Side-chain changes in a minibinder designed against phosphoenolpyruvate--glycerone phosphotransferase

The target was phosphoenolpyruvate--glycerone phosphotransferase from Actinomycetes.

Target sequence: MVGLVLVSHSAGLATEAVALVLGIAGRDPPVAAAGGTDDGRLGTSLDLIEAAVRAVDQGDGVVLVPDLGSSVLTCRLVEEPGRVVVADVPFVEGAIAAAVTAGTGASLADVLAAAEEARAFRKL

Starting minibinder: NEFGLEPESEEEEEFVEILEELAKLMIKSGISKKNAVKSVKNAFNQFKQNPDFGLFVAYILIRLVYRKGSKKETKPLMIKLMKFAKKLQ

A model of the two together, with the target as the first chain:
């Protein structure tokens, strides 16, 4: 099953985003948070992101969903084309679409495509 | 019913009809029966708690089936979902 990592500068935001995503998408897809620095301050941690990738990786690939463009820079350090990919998508809507799709057993390409379609979702 | 969906209102009955069609299209597209059933059960459970969540999950699943190549059969189902969603507003 494809895994997801929700990346944020805020540890609290990442944790609550995972809870919301699993609450809507169901608990079948492996989803982890990677938020804040190692000591819980505002920022990102390469070590936390790498640990989250290992925790959700079941051999079918991992999608990283950053909350902000600044989180993308750290995500690129762990990116592996075809295995660990960054989704440049709306944080919450993209993560939910990816998680619902991953829960069907769909491929990494399908999960990424679902996340990318969230760019067209309207809140209004 | 054959997917274990048990509606308790007219609104739930209409949504279950959509989810039954969706599960059949998911299976036809190559999704395992186990995963298709789990996915539509989640959509129904989300609908019972908050219709917006259930509709959103169903929308994502219909888009998945559409991308996998069942465009002819998914278009009418998406229209059915959107008409149903409009009725709930």
């Amino acid at each position: 099953m494809v895994g997801l990592v929700l990346v944020s500068h805020s540890a609290g935001l990442a944790t609550e985003a995972v809870a919301l995503v699993l609450g809507i998408a169901g608990r079948d897809p492996p989803v982890a948070a990677a938020g804040g620095t190692d000591d819980g301050r505002l920022g990102t941690s390469l070590d936390l992101i790498e640990a989250a990738v290992r925790a959700v990786d079941q051999g079918d690939g991992v999608v990283l969903v950053p909350d902000l463009g600044s989180s993308v820079l750290t995500c690129r350090l762990v990116e592996e084309p075809g295995r660990v990919v960054v989704a440049d998508v709306p944080f919450v809507e993209g993560a939910i679409a990816a998680a619902v799709t991953a829960g069907t057993g769909a491929s990494l390409a399908d999960v990424l495509a679902a996340a990318e379609e969230a760019r067209a979702f309207r809140k209004l | 019913n054959e997917f274990g969906l048990e509606p308790e209102s007219e609104e739930e009955e209409e949504f279950v009809e959509i989810l039954e069609e969706l599960a059949k299209l998911m299976i036809k597209s190559g999704i395992s029966k186990k995963n298709a059933v789990k996915s539509v059960k989640n959509a129904f459970n989300q609908f019972k708690q908050n219709p917006d969540f259930g509709l959103f999950v169903a929308y994502i699943l219909i888009r998945l089936v559409y991308r996998k190549g069942s465009k002819k059969e998914t278009k009418p189902l998406m229209i059915k979902l959107m008409k149903f969603a409009k009725k709930l507003q």

All structures and effects on binding were predicted by computer, and none was measured in the laboratory.

The first candidate, F56->M/R67->N, scored about level with the starting design, which remained the reference. Both changes lay in binder helix 3. M56 kept the contact with target I96 but lost target F121. R67 had lain against target A113, A114 and E117 and formed a salt bridge with that glutamate, whereas N67 offered only a hydrogen bond to it. Neither original side chain appeared indispensable.

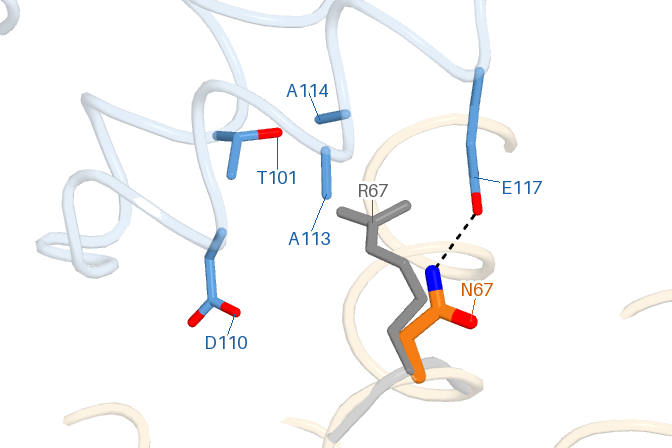
R67->N is shown with the old side chain in gray, the new one in orange, and target residues including A113, A114 and E117 in blue. These views use one predicted model apiece and draw its polar contacts as dashes; the description keeps to bonds found in a majority of the models.

N42->T/F53->D/K68->Y was expected to hurt binding. In binder helix 2, the shorter T42 touched target A25 but lost the asparagine's hydrogen bonds to the backbone of target I24 and A25. In helix 3, D53 put a charge against hydrophobic target I24, and Y68 replaced a salt bridge to target D110 with a hydrogen bond and packing. Any of the three could have contributed.

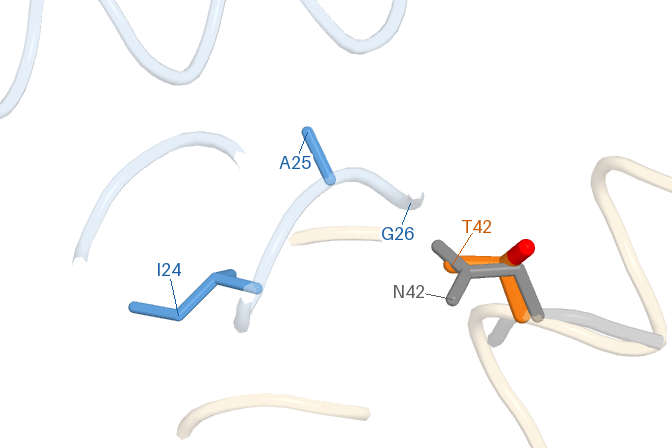
N42->T is shown beside target I24, A25 and G26.

I31->H/I60->W/R67->Y scored far below the reference. The binder could not be placed reliably, so its new contacts were unknown. Previously, loop residue I31 had rested on target T104, I60 on target I96, A97 and V100, and R67 had paired with target E117. Tryptophan may have been too bulky for the isoleucine's site, although its effect was not isolated.

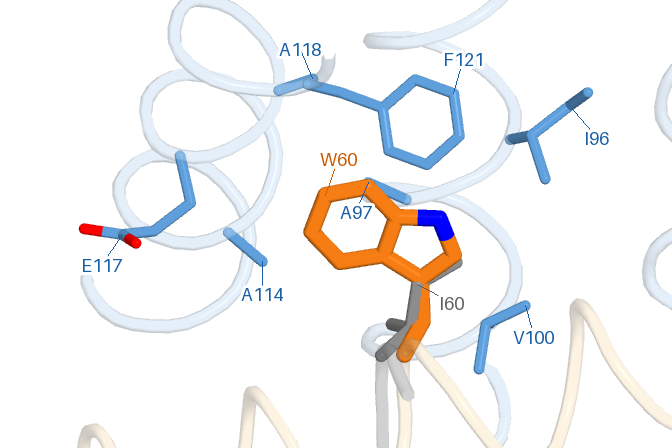
I60->W is shown among target I96, A97, V100 and F121.

V57->I/L64->K gave a large predicted loss. In helix 3, I57 kept target V100 and also reached target I24. K64 gave up the leucine's packing against target T101 and T104 and formed a salt bridge with target D110, as did binder R67, while binder K68 lost its own. The rearranged charge pairs seemed a poor substitute for nonpolar contact with the threonines.

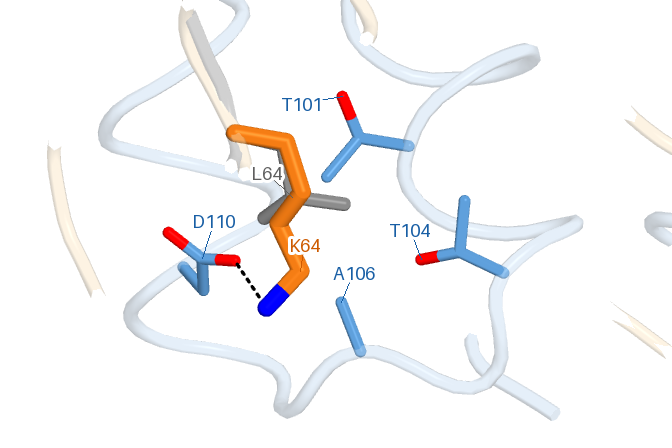
L64->K is shown with target T101, T104, A106 and D110.

The candidate K38->N/V57->F/K68->L was expected to be a much weaker binder. Salt bridges disappeared on both helices: N38 in helix 2 only hydrogen-bonded to target D28, and L68 scarcely reached target D110. F57 touched target A25 as well as V100, but binder N42 lost its backbone hydrogen bonds and binder I31 left target T104. The larger ring may have pushed these neighbours away.

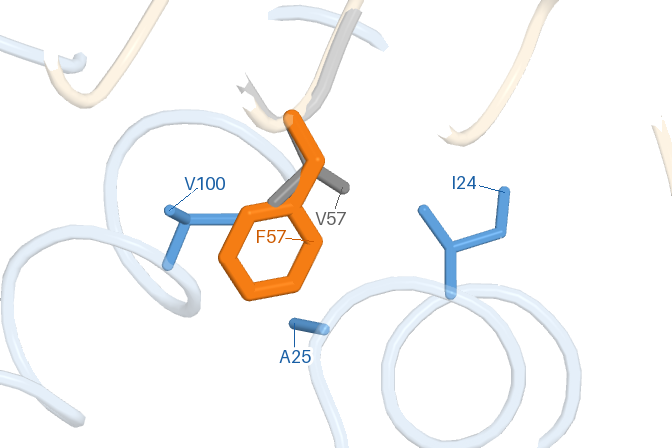
V57->F is shown near target I24, A25 and V100.

M26->F/F53->Y/I60->E scored far below the reference, and no dependable arrangement of the complex emerged. M26 in binder helix 1 had only grazed target T104, and F53 had rested on target I24. The likeliest suspect was E60, since burying a carboxylate against target I96, A97 and V100 would be costly, but no contacts were available to confirm this.

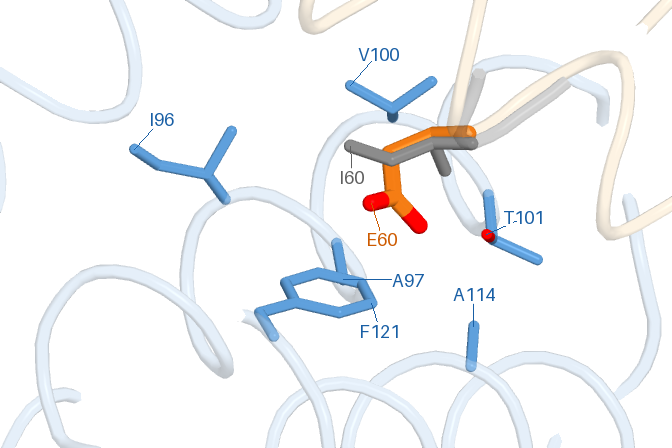
I60->E is shown with target I96, A97, V100 and T101.

For F56->Y/L64->R, the predicted loss was large. Y56 preserved the ring's contacts with target I96 and F121 and added a hydrogen bond to the backbone of target E93. R64 touched target A106 in place of T101, T104 and D110, and binder R67 slipped off target A113. As with lysine, a long charged side chain seemed unable to fill the leucine's place.

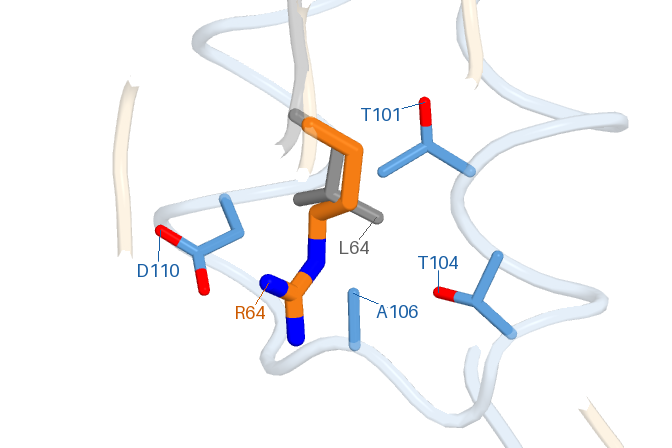
L64->R is shown beside target T101, T104, A106 and D110.

V57->W/R63->H was expected to hurt binding greatly. W57 lay against target A25 and V100 and hydrogen-bonded to the backbone of target I24, while binder N42 lost its bonds to that stretch. This echoed F57 and suggested that large rings here competed with N42. Further along helix 3, H63 touched target E117 without the arginine's salt bridge.

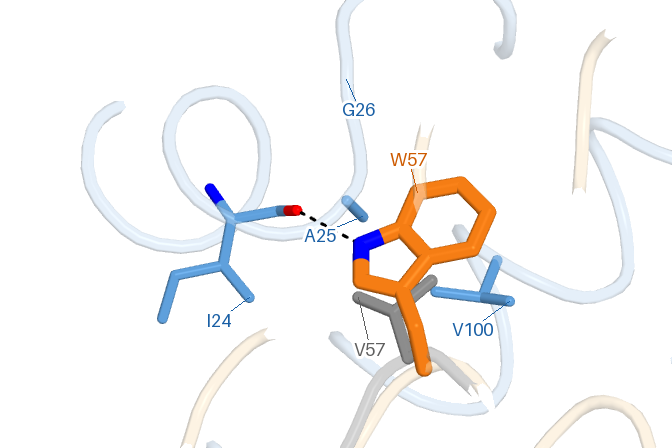
V57->W is shown with target I24, A25, G26 and V100.

N45->K/Y59->H scored above the starting design and became the reference. Position 45 in helix 2 had no persistent target contact before or after, and H59 in helix 3 rested on target F121 as the tyrosine had. The contacts did not explain the gain or reveal which change produced it.

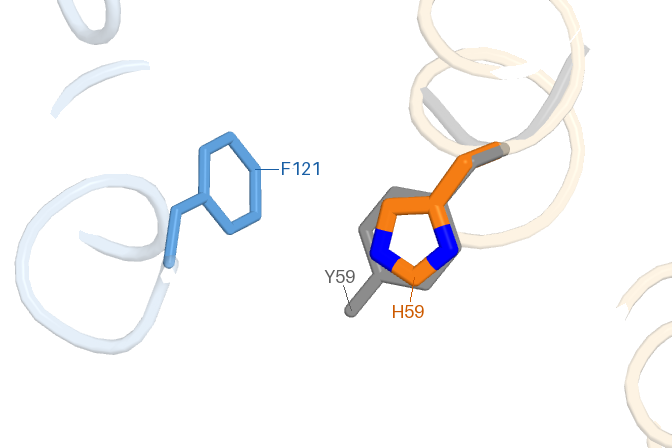
Y59->H is shown next to target F121.

I31->Q/F53->R brought a predicted loss against this new reference. The polar Q31 retained little of the isoleucine's contact with target T104. R53 still lay against target I24, while binder F56 lost a contact it had with target E93. Both changes put polar groups where hydrophobic side chains had packed, which plausibly accounted for the result.

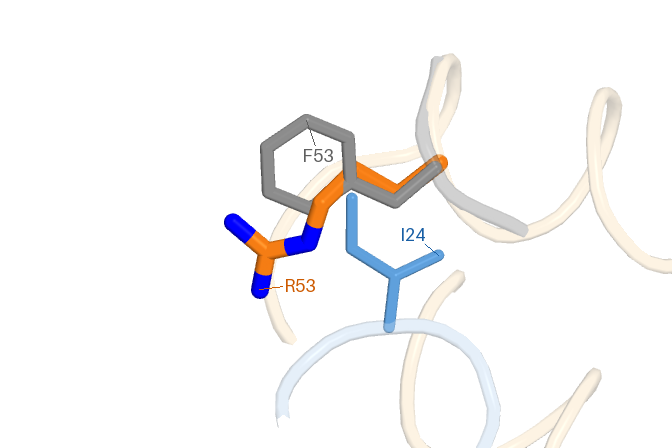
F53->R is shown beside target I24.

With R63->E/K68->R, the design was expected to be a weaker binder. R68 maintained the salt bridge to target D110, though without the lysine's packing. E63 placed a negative charge close to target E117, where the arginine had supplied a positive partner. Repulsion between the glutamates was the simplest interpretation.

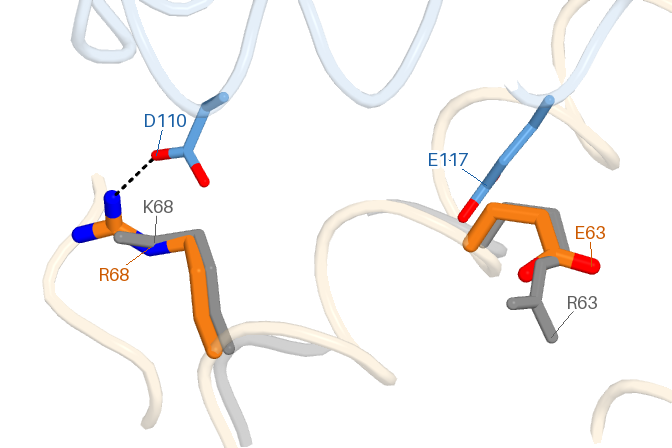
R63->E/K68->R is shown with target D110 and E117.

S39->Y/L61->R scored far below the reference and yielded no trustworthy binding geometry. S39 in helix 2 had just brushed target G103 and T104, while L61 in helix 3 had leaned on target V100. Crowding by the tyrosine or burial of the arginine's charge could have disrupted the interface.

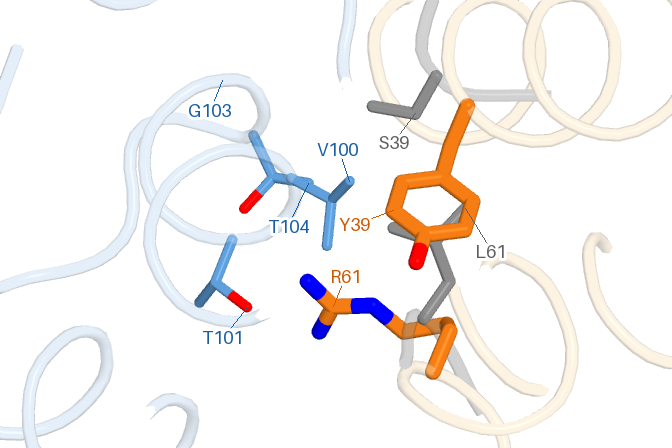
S39->Y/L61->R is shown near target V100, T101, G103 and T104.

K38->Q/Q46->L/L64->D produced a large predicted loss. Q38 gave up the salt bridge to target D28. L46 in helix 2 still touched target I24 but could not hydrogen-bond to the backbone of target G23. D64 bonded to target T101 while losing target T104 and D110, and binder K68 also parted from that aspartate. An acid at position 64 thus looked no more suitable than a base, though the other changes may have shared the cost.

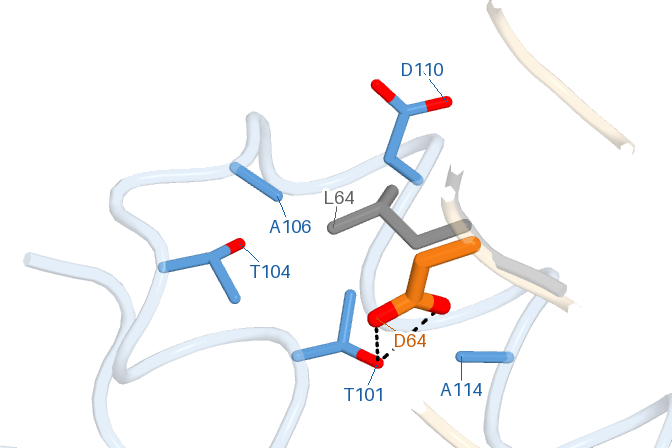
L64->D is shown among target T101, T104, A106 and D110.

N35->D/S39->A was expected to hurt. In helix 2, D35 remained against target T104 but lost the hydrogen bond to its backbone, probably because aspartate lacks the amide's donor group. A39, like the serine, made only marginal contact. Binder I31 also lost its packing against target T104, as did binder K68 against target D110.

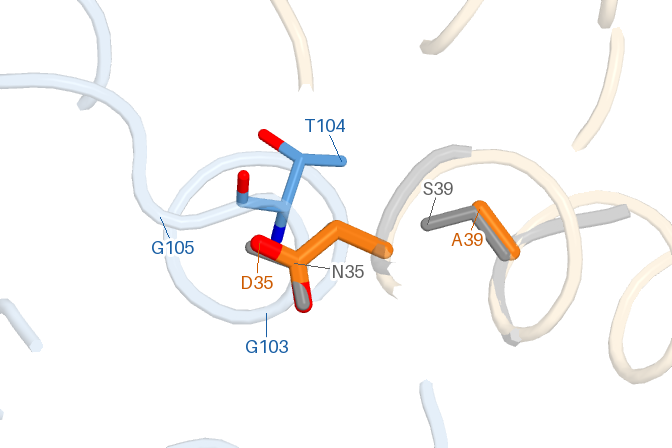
N35->D/S39->A is shown with target G103, T104 and G105.

F53->I/L64->Y made no appreciable difference to predicted binding and was not kept. I53 preserved the contact with target I24. Y64 retained the leucine's partners, target T101, T104 and D110, and added target A106. Position 64 apparently had room for a larger residue if it was uncharged and still covered the threonines.

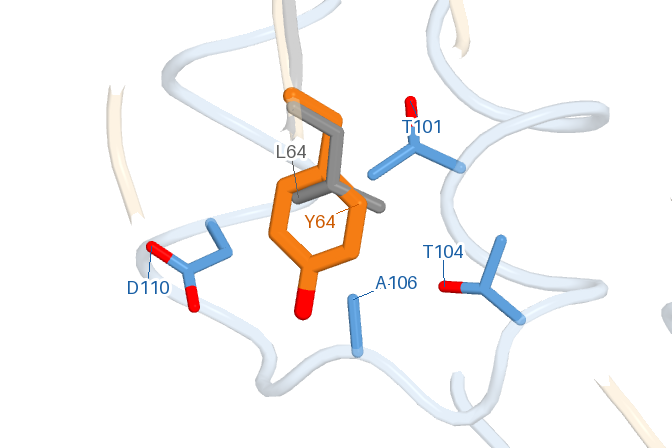
L64->Y is shown with target T101, T104, A106 and D110.

D52->G/F53->Y was expected to help, and both changes were carried forward. Position 52 in helix 3 made no lasting target contact in either form, and Y53 lay on target I24 as phenylalanine had. Removing an acid or altering the local backbone may have mattered, but the contacts gave no explanation.

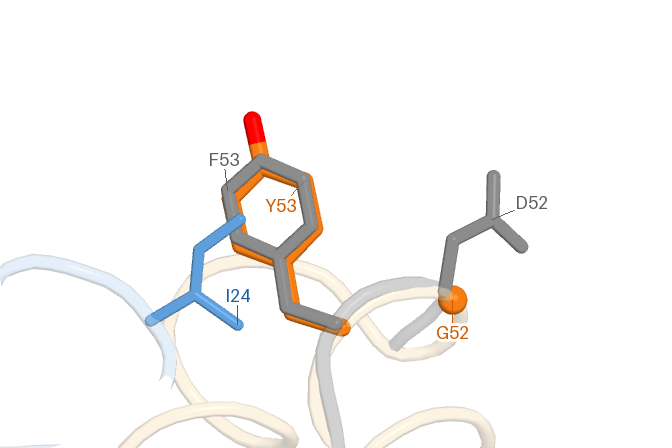
D52->G/F53->Y is shown near target I24.

F56->L/R63->K scored on a par with the reference, which was retained. L56 held on to target I96 and F121 but lost target E93. K63 rested against target E117 without the arginine's salt bridge. Together with the earlier methionine, this suggested that position 56 did not require an aromatic ring.

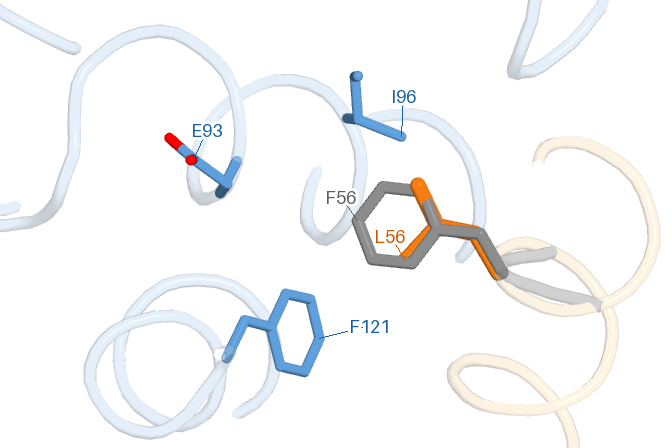
F56->L is shown with target E93, I96 and F121.

S32->K/F56->L/M82->E gave a predicted gain and became the reference. L56 again touched target I96 and F121 while losing target E93. Neither binder position 32, in a loop, nor 82, in helix 4, engaged the target consistently before or after. The leucine had just appeared in a neutral candidate, hinting that the other changes contributed, but it had been paired there with K63, and the source of the gain remained unresolved.

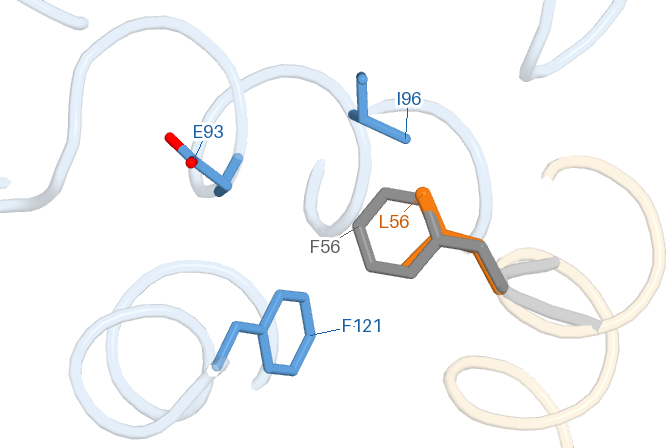
F56->L is shown beside target E93, I96 and F121.

Q46->N/I79->K left predicted binding essentially unchanged and was not adopted. The shorter N46 moved its backbone hydrogen bond from target G23 to target I24, which it still packed against, so either amide seemed adequate. Position 79 in helix 4 had no stable target contact in either form. Binder Y53 and R63 lost their packing against target I24 and E117, respectively, at no evident net cost.

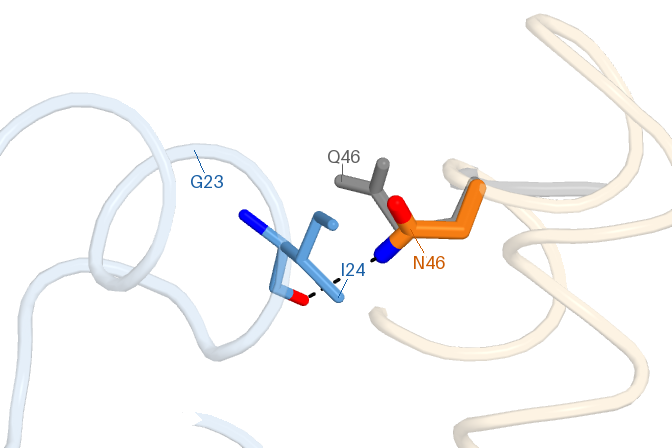
Q46->N is shown with target G23 and I24.

The best design overall carried S32->K/N45->K/D52->G/F53->Y/F56->L/Y59->H/M82->E. It scored far above the starting design, and its interface was predicted with confidence.

Final sequence: NEFGLEPESEEEEEFVEILEELAKLMIKSGIKKKNAVKSVKNAFKQFKQNPGYGLLVAHILIRLVYRKGSKKETKPLMIKLEKFAKKLQ

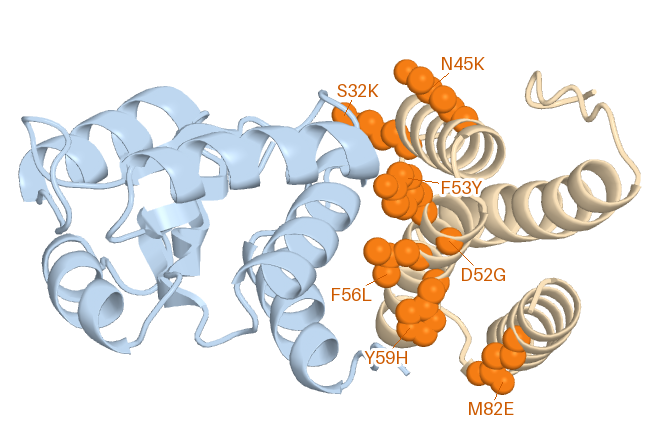
The final complex is shown with the target in pale blue, the binder in pale orange, and side chains that differ from the start as orange spheres.

Taken together, the predictions favored an uncharged, hydrophobic centre on binder helix 3: V57, I60 and L61 around target V100, and leucine or tyrosine at binder position 64 over target T101 and T104. Positive side chains at binder positions 38, 63 and 68 complemented target D28, E117 and D110, respectively, while binder R67 appeared replaceable by asparagine. On helix 2, amides at 35, 42 and 46 supplied hydrogen bonds to the target backbone, and loop residue I31 added packing against target T104. There was more latitude at binder positions 53 and 56, which accepted aromatic or aliphatic residues against target I24 and target I96, respectively, and at 59, where either ring met target F121.

The predicted gains came from candidates that combined changes at those three tolerant positions with changes outside the steady contacts, leaving the centre intact. Because changes always came in groups, the role of each remained an inference. Within that limit, the predictions favored avoiding charge at binder positions 53, 60, 61 and 64, added bulk at 57 and 60, an acid facing target E117, and loss of the amides that bonded to the target backbone.